# A nanobody against a helical site on a DUF3227 protein

A phenylalanine at the end of a helix marked a largely nonpolar site on the target, a DUF3227 domain-containing protein from a Candidatus Bathyarchaeota archaeon. The binder was a nanobody (VHH). All structures and changes in binding described here were computed, and none was measured.

Target sequence: MNAKNRAEIEARSQLEKEFNLILRRIINESFKNVSENFGSVIYYVLEQKYNIKEEEIPDYIAEFSRCLQMIFGKEAKMYIEKLITIKLYTKIRIKREHHQMEEKDFTERVEYAKHKYAQKKKI

Starting nanobody: EVQLAESGGGLVEPGGSLRLSCAASGRVFHTFMLGWGRQAPGKQRELVATIFNFGNAFYVDSVKGRFTISRDNAKNTVYLQMNSLKPEDTAVYYCNALMFNDDDGFSTSWGQGTQVTVSS

Here is the predicted structure of the unmutated complex.
Amino acid sequence: MNAKNRAEIEARSQLEKEFNLILRRIINESFKNVSENFGSVIYYVLEQKYNIKEEEIPDYIAEFSRCLQMIFGKEAKMYIEKLITIKLYTKIRIKREHHQMEEKDFTERVEYAKHKYAQKKKI
Amino acid sequence: EVQLAESGGGLVEPGGSLRLSCAASGRVFHTFMLGWGRQAPGKQRELVATIFNFGNAFYVDSVKGRFTISRDNAKNTVYLQMNSLKPEDTAVYYCNALMFNDDDGFSTSWGQGTQVTVSS
Repeated sequence: MNAKNRAEIEARSQLEKEFNLILRRIINESFKNVSENFGSVIYYVLEQKYNIKEEEIPDYIAEFSRCLQMIFGKEAKMYIEKLITIKLYTKIRIKREHHQMEEKDFTERVEYAKHKYAQKKKI
Repeated sequence: EVQLAESGGGLVEPGGSLRLSCAASGRVFHTFMLGWGRQAPGKQRELVATIFNFGNAFYVDSVKGRFTISRDNAKNTVYLQMNSLKPEDTAVYYCNALMFNDDDGFSTSWGQGTQVTVSS
């Protein structure tokens, strides 16, 4: 593997770390909008019952979404995921018409934001 | 809408025990979590313990190992067993519920509170 390929892999890895930190911050903010201590309780349940640590959520978005459905049912899960999506798209500066990705599942909406974030950083 | 009625508070010596009860009524099927918060004089209300519909429980560190939350789903009642009580546990204890509905999203309800005083 040449030096150029190694540099590109390292740049993508750093970009993913940056995006994952943004996503975690947005999830935290979304949970606080539900109630002050909601995040603490949900992270505990995710780790203890579903074996997902808070910092691992960006790596397990589909599992996170399934856990929310098992905890709250479809309607409440969709409400939380919509709140996360709106805040994430606003933070990444995705245009408002693209915020209407309600037909896509949550994992697809997060992957779209990750792709758009990489585009804005020209990778 | 959920109504919450607490009972079981009182005066107890350090090291003693109390059991708090909270009866939930009204739209209880919209409730995801039941729990207890407390507010000491001059302090902000803090979460103490929470229990999910499926029985999993959460405790703040200061009460872990001393307090036990449980629920009786048939009676829509949540209990807080408080053992090894300390003067710093003195507070008004409030029952709380987290609810969701499709139109308004998440909301919380709090009871009127029951006084717990730990003193010699």

Residues were numbered sequentially along each chain, without an antibody numbering scheme, making that phenylalanine target F72. "Position" always refers to the binder. Each variant was compared with the parent sequence, the best design up to that point, and its mutations were carried forward only where stated.

(1) F to L at position 52 in CDR2 was paired with G to D at position 105 in CDR3. F52 had rested on target V41, I42, V45 and I71, while G105 grazed target Y79. Predicted binding was reduced. L52 only brushed target V45 and I71, and D105 hydrogen-bonded to target Y79. The new bond apparently did not offset the lost packing or the cost of replacing a flexible glycine.

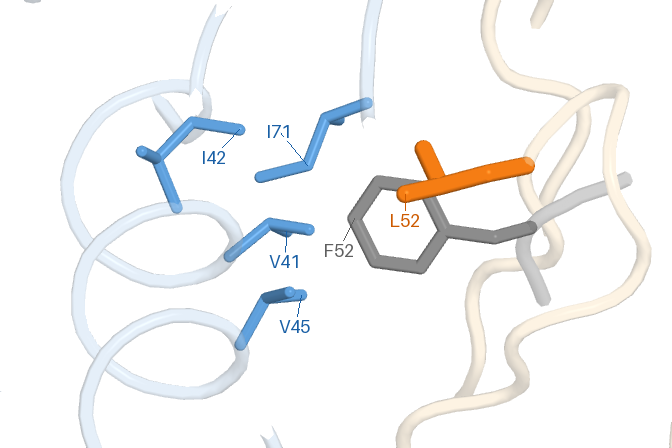
F to L at position 52, with the old side chain in gray, the new one in orange, and target V41, I42, V45 and I71 in blue. Dashes in these pictures mark polar contacts in a single prediction; the discussion ignores those that don't recur across predictions.

(2) This variant combined N to D at position 56, F to R at position 100 and F to Y at position 106. N56 had grazed target K49, F100 had covered target E75, A76 and Y79, and F106 had sat against target V34, F72, Y79 and I80. Predicted binding was greatly reduced, and the binder could not be placed reliably. Added charge and polarity in CDR3 may have suited this mostly nonpolar patch poorly.

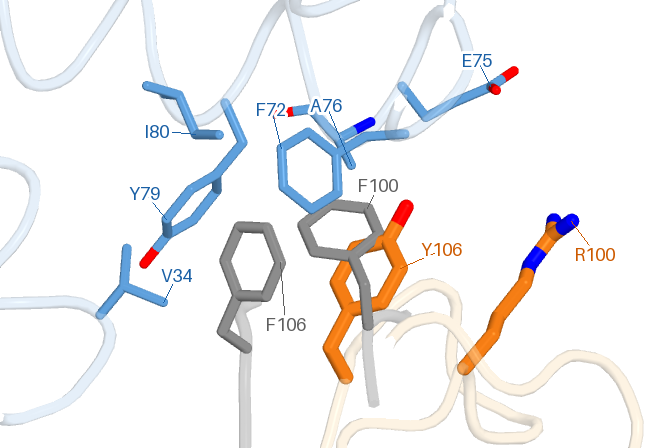
F to Y at position 106 and F to R at position 100, overlaid on the parent pose with target V34, F72, E75, A76, Y79 and I80.

(3) M to I at position 33 in CDR1 accompanied F to E at position 100 and F to L at position 106. M33 had contacted target V41, and both phenylalanines had lain against target Y79 and its neighbors. A large reduction in predicted binding followed. No dependable binding geometry emerged, plausibly because both rings were gone and E100 would bring a like charge toward target E75.

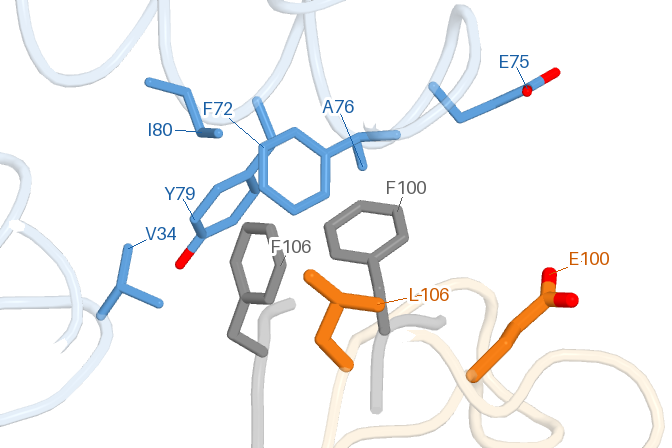
F to L at position 106 and F to E at position 100, overlaid on the parent pose with target V34, F72, E75, A76, Y79 and I80.

(4) F to L at position 52 and F to L at position 106 replaced the rings lying on the target's V41 and Y79 patches, respectively. Predicted binding was reduced. The binder's placement was uncertain, so new contacts could not be assigned. Leucine is also nonpolar, which suggested that size or shape mattered at one or both positions.

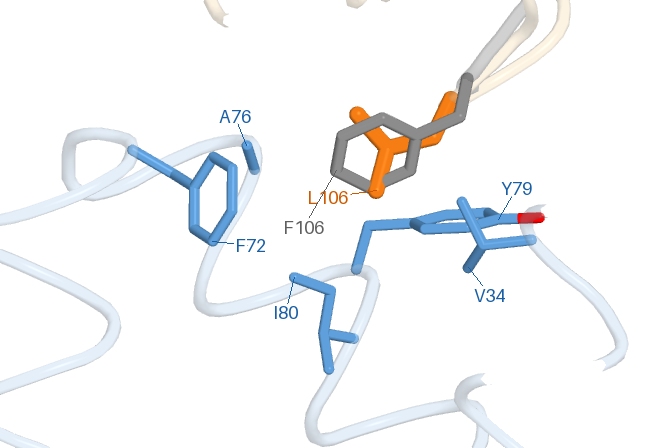
F to L at position 106, with target V34, F72, A76, Y79 and I80.

(5) F to Y at position 58 was combined with D to V at position 102. F58 had leaned on target V41 and Y44, and D102 had lightly touched target E75. Predicted binding improved, and both mutations entered the parent sequence. Y58 kept the ring's contacts, while V102 settled against target E75. Removing a negative charge beside that glutamate may have helped, although the added hydroxyl of Y58 could also have contributed.

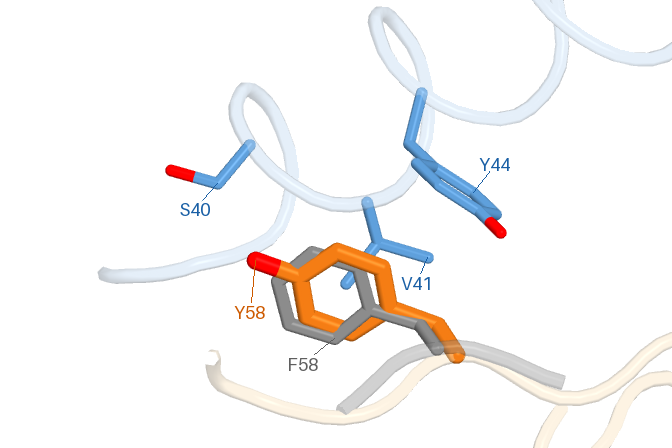
F to Y at position 58, with target S40, V41 and Y44.

(6) The mutations were F to Y at position 32, which had contacted target F72, and L to F at position 98, which had contacted target V34 and F38. Together they reduced predicted binding. Y32 stayed on target F72, but F98 merely grazed target S35. Binder F106 gained target F38, whereas M33 lost target V41 and F52 lost target I42. The ring at position 98 may have been too bulky, shifting the interface.

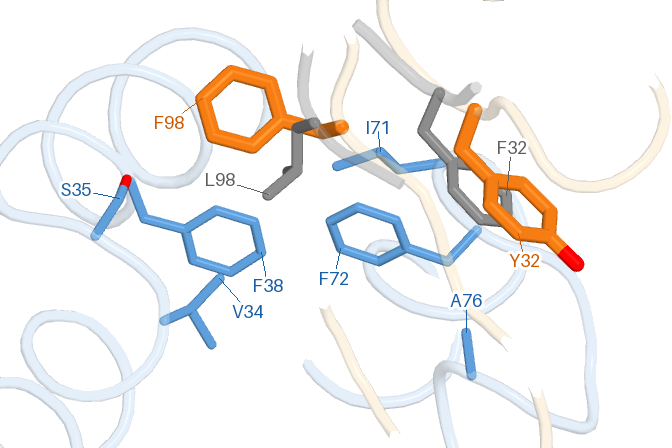
F to Y at position 32 and L to F at position 98, with target V34, S35, F38 and F72.

(7) F to W at position 32 came with N to S at position 56 and A to G at position 57. F32 had rested on target F72, while N56 and A57 skimmed target K49 and Y44, respectively. Predicted binding was essentially unchanged. Neither W32 nor S56 held a lasting contact, and G57 still skimmed target Y44. Binder F52 and F106 also lost target I42 and A76, respectively, so the contacts did not explain the tolerance.

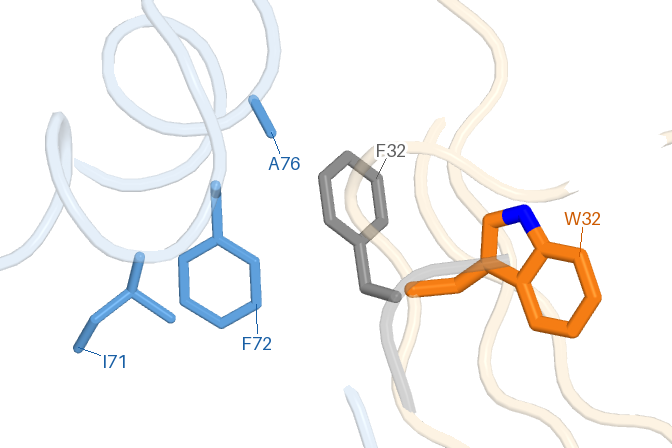
F to W at position 32, with target I71, F72 and A76.

(8) This variant carried F to T at position 52, N to D at position 56 and T to E at position 108. F52 had covered target V41, I42, V45 and I71, while N56 grazed target K49 and T108 grazed target S35. Predicted binding was improved, and all three were retained. D56 lay against target V45 and formed a salt bridge with target K49, while E108 still grazed target S35. T52 made no stable contact, and F106 lost target A76. The charge pair may have compensated for the lost packing, but its effect was not isolated.

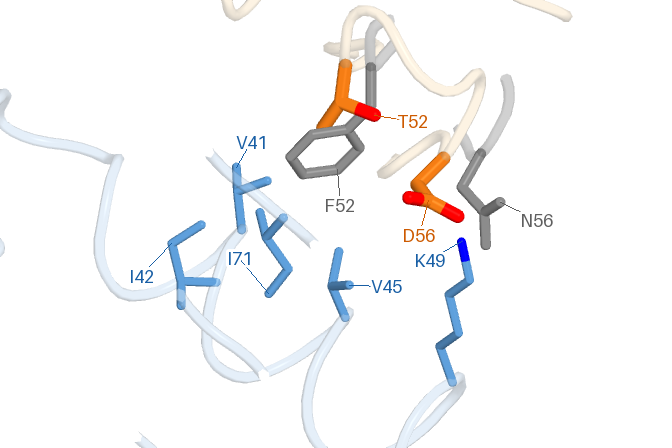
F to T at position 52 and N to D at position 56, with target V41, I42, V45, K49 and I71.

(9) L to M at position 98 was paired with F to Y at position 106. Both old residues had contacted target V34 and F38, and F106 also reached target Y79 and I80. The pair reduced predicted binding. M98 moved onto target S35, and Y106 exchanged target F38 for F72 and A76, hydrogen-bonding to the latter's backbone. Binder E108 gained a hydrogen bond to target S35, while V102 lost target E75. The new bonds probably did not repay the lost packing, notably on target F38.

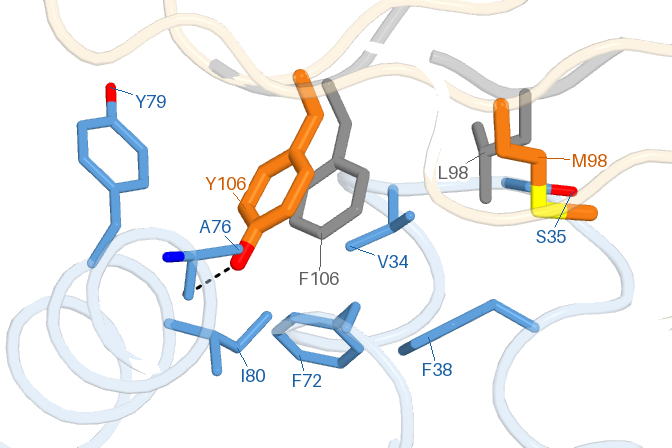
F to Y at position 106 and L to M at position 98, with target V34, S35, F38, A76 and Y79.

(10) D to Q at position 56, Y to L at position 58 and F to Y at position 100 were made together. D56 had engaged target V45 and K49, Y58 target S40, V41 and Y44, and F100 target E75, A76 and Y79. Predicted binding was sharply reduced. Q56 kept target V45 without the salt bridge, L58 kept only target Y44, and Y100 preserved the ring's contacts. Binder L47 lost target N37, and V102 lost target E75. A poorer fit along CDR2 was a likely contributor.

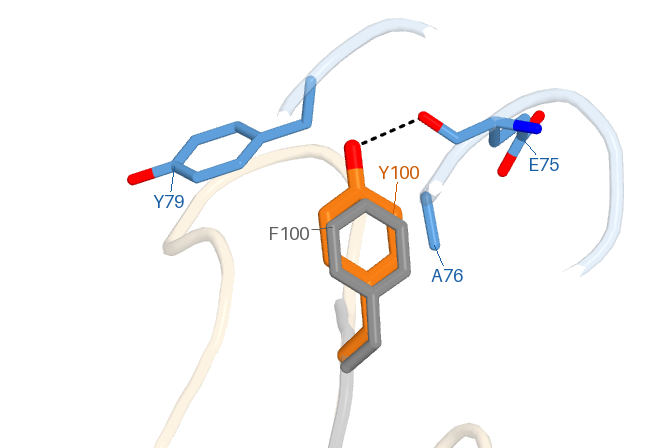
F to Y at position 100, with target E75, A76 and Y79.

(11) F to W at position 32 and F to Y at position 54 enlarged two rings. F32 had contacted target F38, I42, I71 and F72, and F54 had contacted target I71. Predicted binding stayed about the same. W32 retained only target F72, and Y54 remained on target I71, suggesting that the wider contacts of F32 were dispensable.

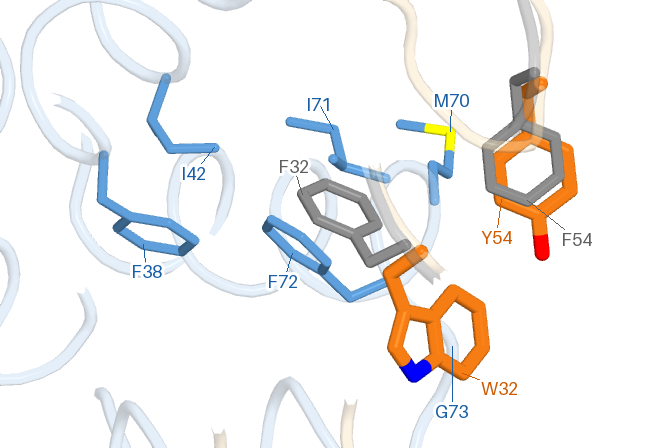
F to W at position 32 and F to Y at position 54, with target F38, I42, I71 and F72.

(12) F to V at position 32 was joined by N to R at position 53 and L to I at position 98. F32 had lain against target F38, I42, I71 and F72, N53 had brushed target I71, and L98 had met target V34 and F38. Predicted binding improved, and this variant became the parent sequence. V32 kept target F72, I98 kept target F38, and R53 still brushed target I71. Binder F54 gained target M70 and F106 gained target A76, so the compact branched residues may have let neighboring rings settle closer.

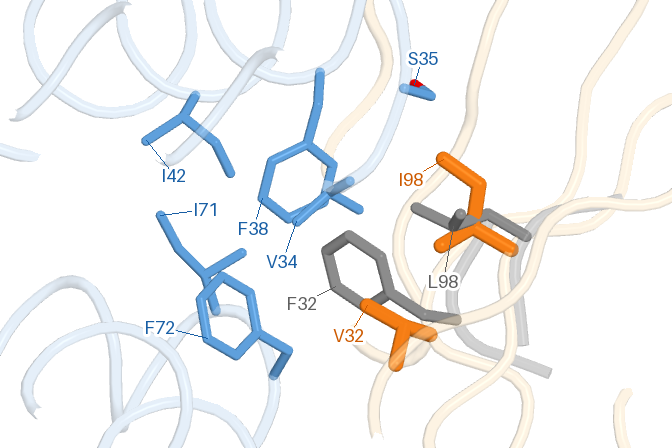
L to I at position 98 and F to V at position 32, with target V34, F38, I42, I71 and F72.

(13) The variant comprised M to I at position 33, F to Y at position 100 and D to M at position 104. M33 had rested on target F38 and V41, F100 had covered target E75, A76 and Y79, and D104 had grazed target Y79. The result was reduced predicted binding. I33 shifted to target I71 and F72, Y100 kept the same partners, and M104 found no stable one. Binder F54, D56 and Y58 lost their packing against target F72, V45 and V41, respectively, suggesting that CDR2 had been displaced.

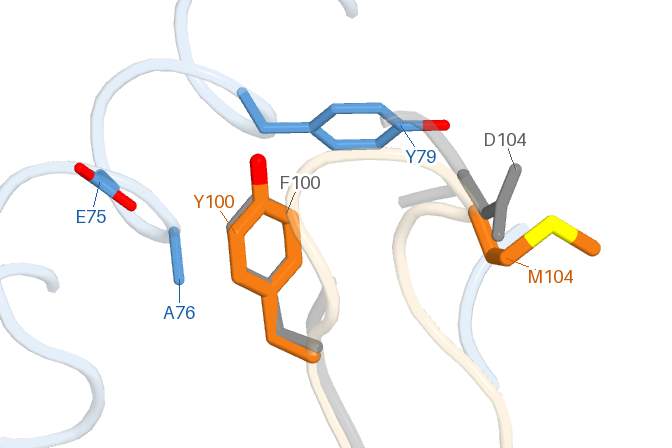
F to Y at position 100 and D to M at position 104, with target E75, A76 and Y79.

(14) H to G at position 30 accompanied F to A at position 54 and D to E at position 104. H30 had lacked a lasting contact, F54 had covered target M70, I71 and F72, and D104 had skimmed target Y79. Little changed in predicted binding. A54 only brushed target M70, and E104 still skimmed target Y79. The ring at position 54 apparently contributed less than its contacts implied.

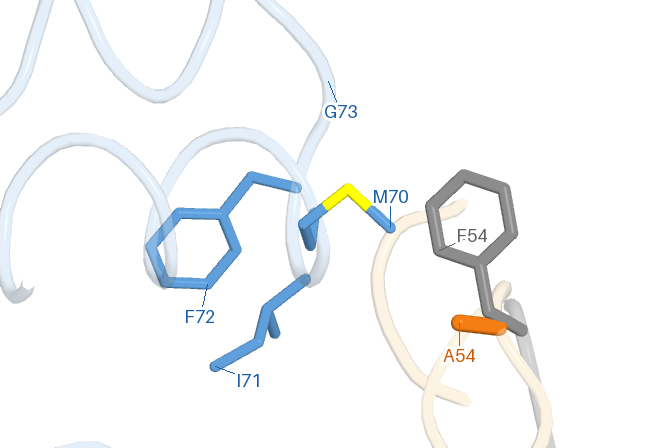
F to A at position 54, with target M70, I71, F72 and G73.

(15) The mutations were Y to H at position 58, which had contacted target V41 and Y44, and I to V at position 98, which had contacted target F38. Predicted binding was reduced. H58 kept its partners, but V98 only grazed target V34, S35 and F38. Binder R53 replaced F54 against target F72. Valine may have been too short, and the more polar histidine may also have cost something.

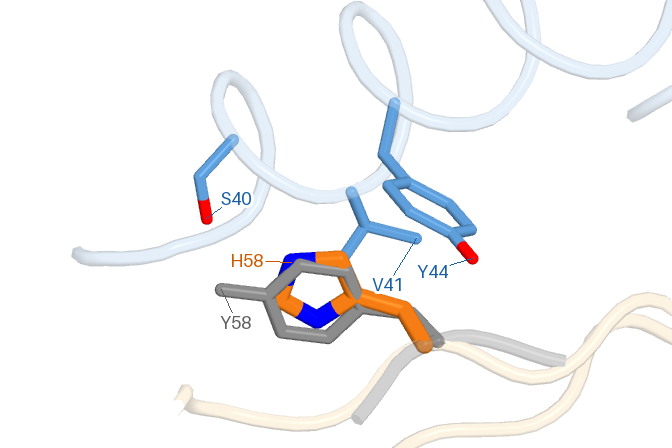
Y to H at position 58, with target S40, V41 and Y44.

(16) F to S at position 54 was combined with D to I at position 56. F54 had lain on target M70, I71 and F72, and D56 on target V45. Predicted binding was about unchanged. S54 just touched target M70, while I56 rested on target V45 and K49. This parent sequence no longer showed the salt bridge, and nonpolar packing seemed an adequate substitute for aspartate.

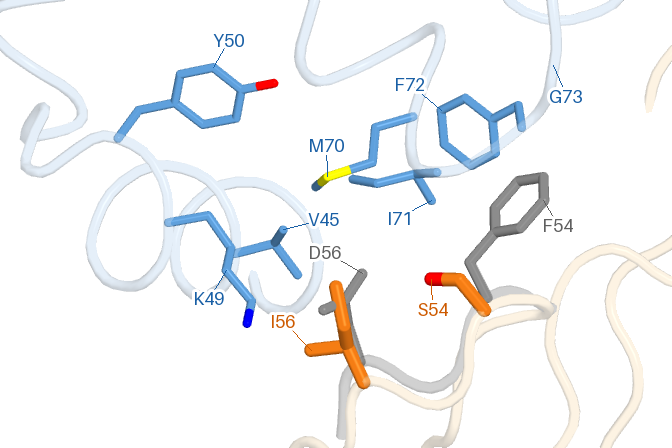
D to I at position 56 and F to S at position 54, with target V45, K49, M70, I71 and F72.

(17) F to S at position 54 was paired with I to L at position 98. F54 had covered target M70, I71 and F72, and I98 had met target F38. No clear change in predicted binding resulted. S54 lightly touched target K49, M70 and I71, and L98 contacted target V34 and F38, while F106 lost target F38. Leucine and isoleucine appeared roughly interchangeable here.

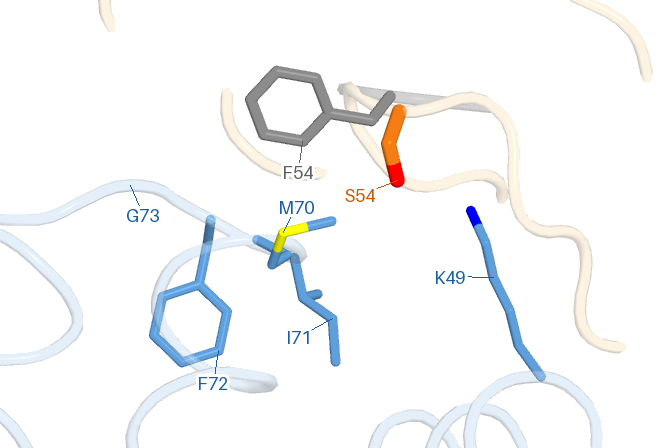
F to S at position 54, with target K49, M70, I71 and F72.

The best design overall was variant 12, which also carried the mutations of variants 5 and 8. Its predicted binding was greatly improved over the start, and its interface was modelled with confidence.

Final nanobody: EVQLAESGGGLVEPGGSLRLSCAASGRVFHTVMLGWGRQAPGKQRELVATITRFGDAYYVDSVKGRFTISRDNAKNTVYLQMNSLKPEDTAVYYCNAIMFNVDDGFSESWGQGTQVTVSS

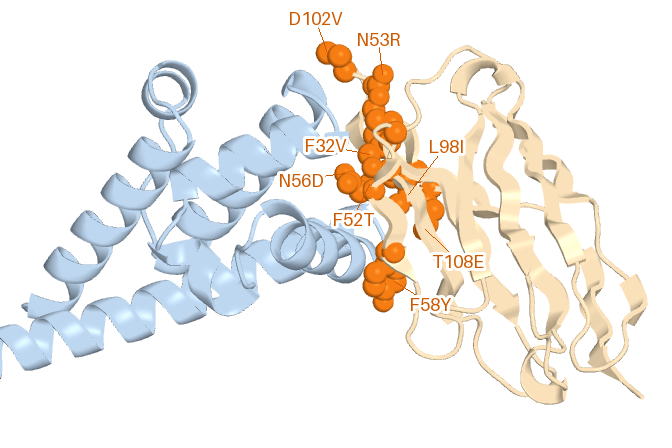
The final complex, with the target in pale blue, the binder in pale orange and side chains that differ from the start as orange spheres.

Because every variant changed several residues, preferences at single positions remained inferences. The predictions favored a nonpolar CDR3 to carry the interface, with F100 on target E75, A76 and Y79, F106 on target V34, F38, A76, Y79 and I80, and isoleucine or leucine at position 98 on target F38. Alongside it they favored M33 on target F38 and V41, Y58 on target V41 and Y44, and an uncharged valine at position 102 beside target E75. Position 56 accepted aspartate or isoleucine near target V45 and K49. Positions 32, 52 and 54 did not appear to need rings: valine, threonine, and alanine or serine served there, respectively.

The predictions disfavored every variant that replaced F100 or F106, even with tyrosine, and those with a charge at position 100 were among the poorest. They also weighed against variants with phenylalanine, methionine or valine at position 98, leucine or histidine at position 58, leucine at position 52 or isoleucine at position 33, and against trading nonpolar packing for new hydrogen bonds.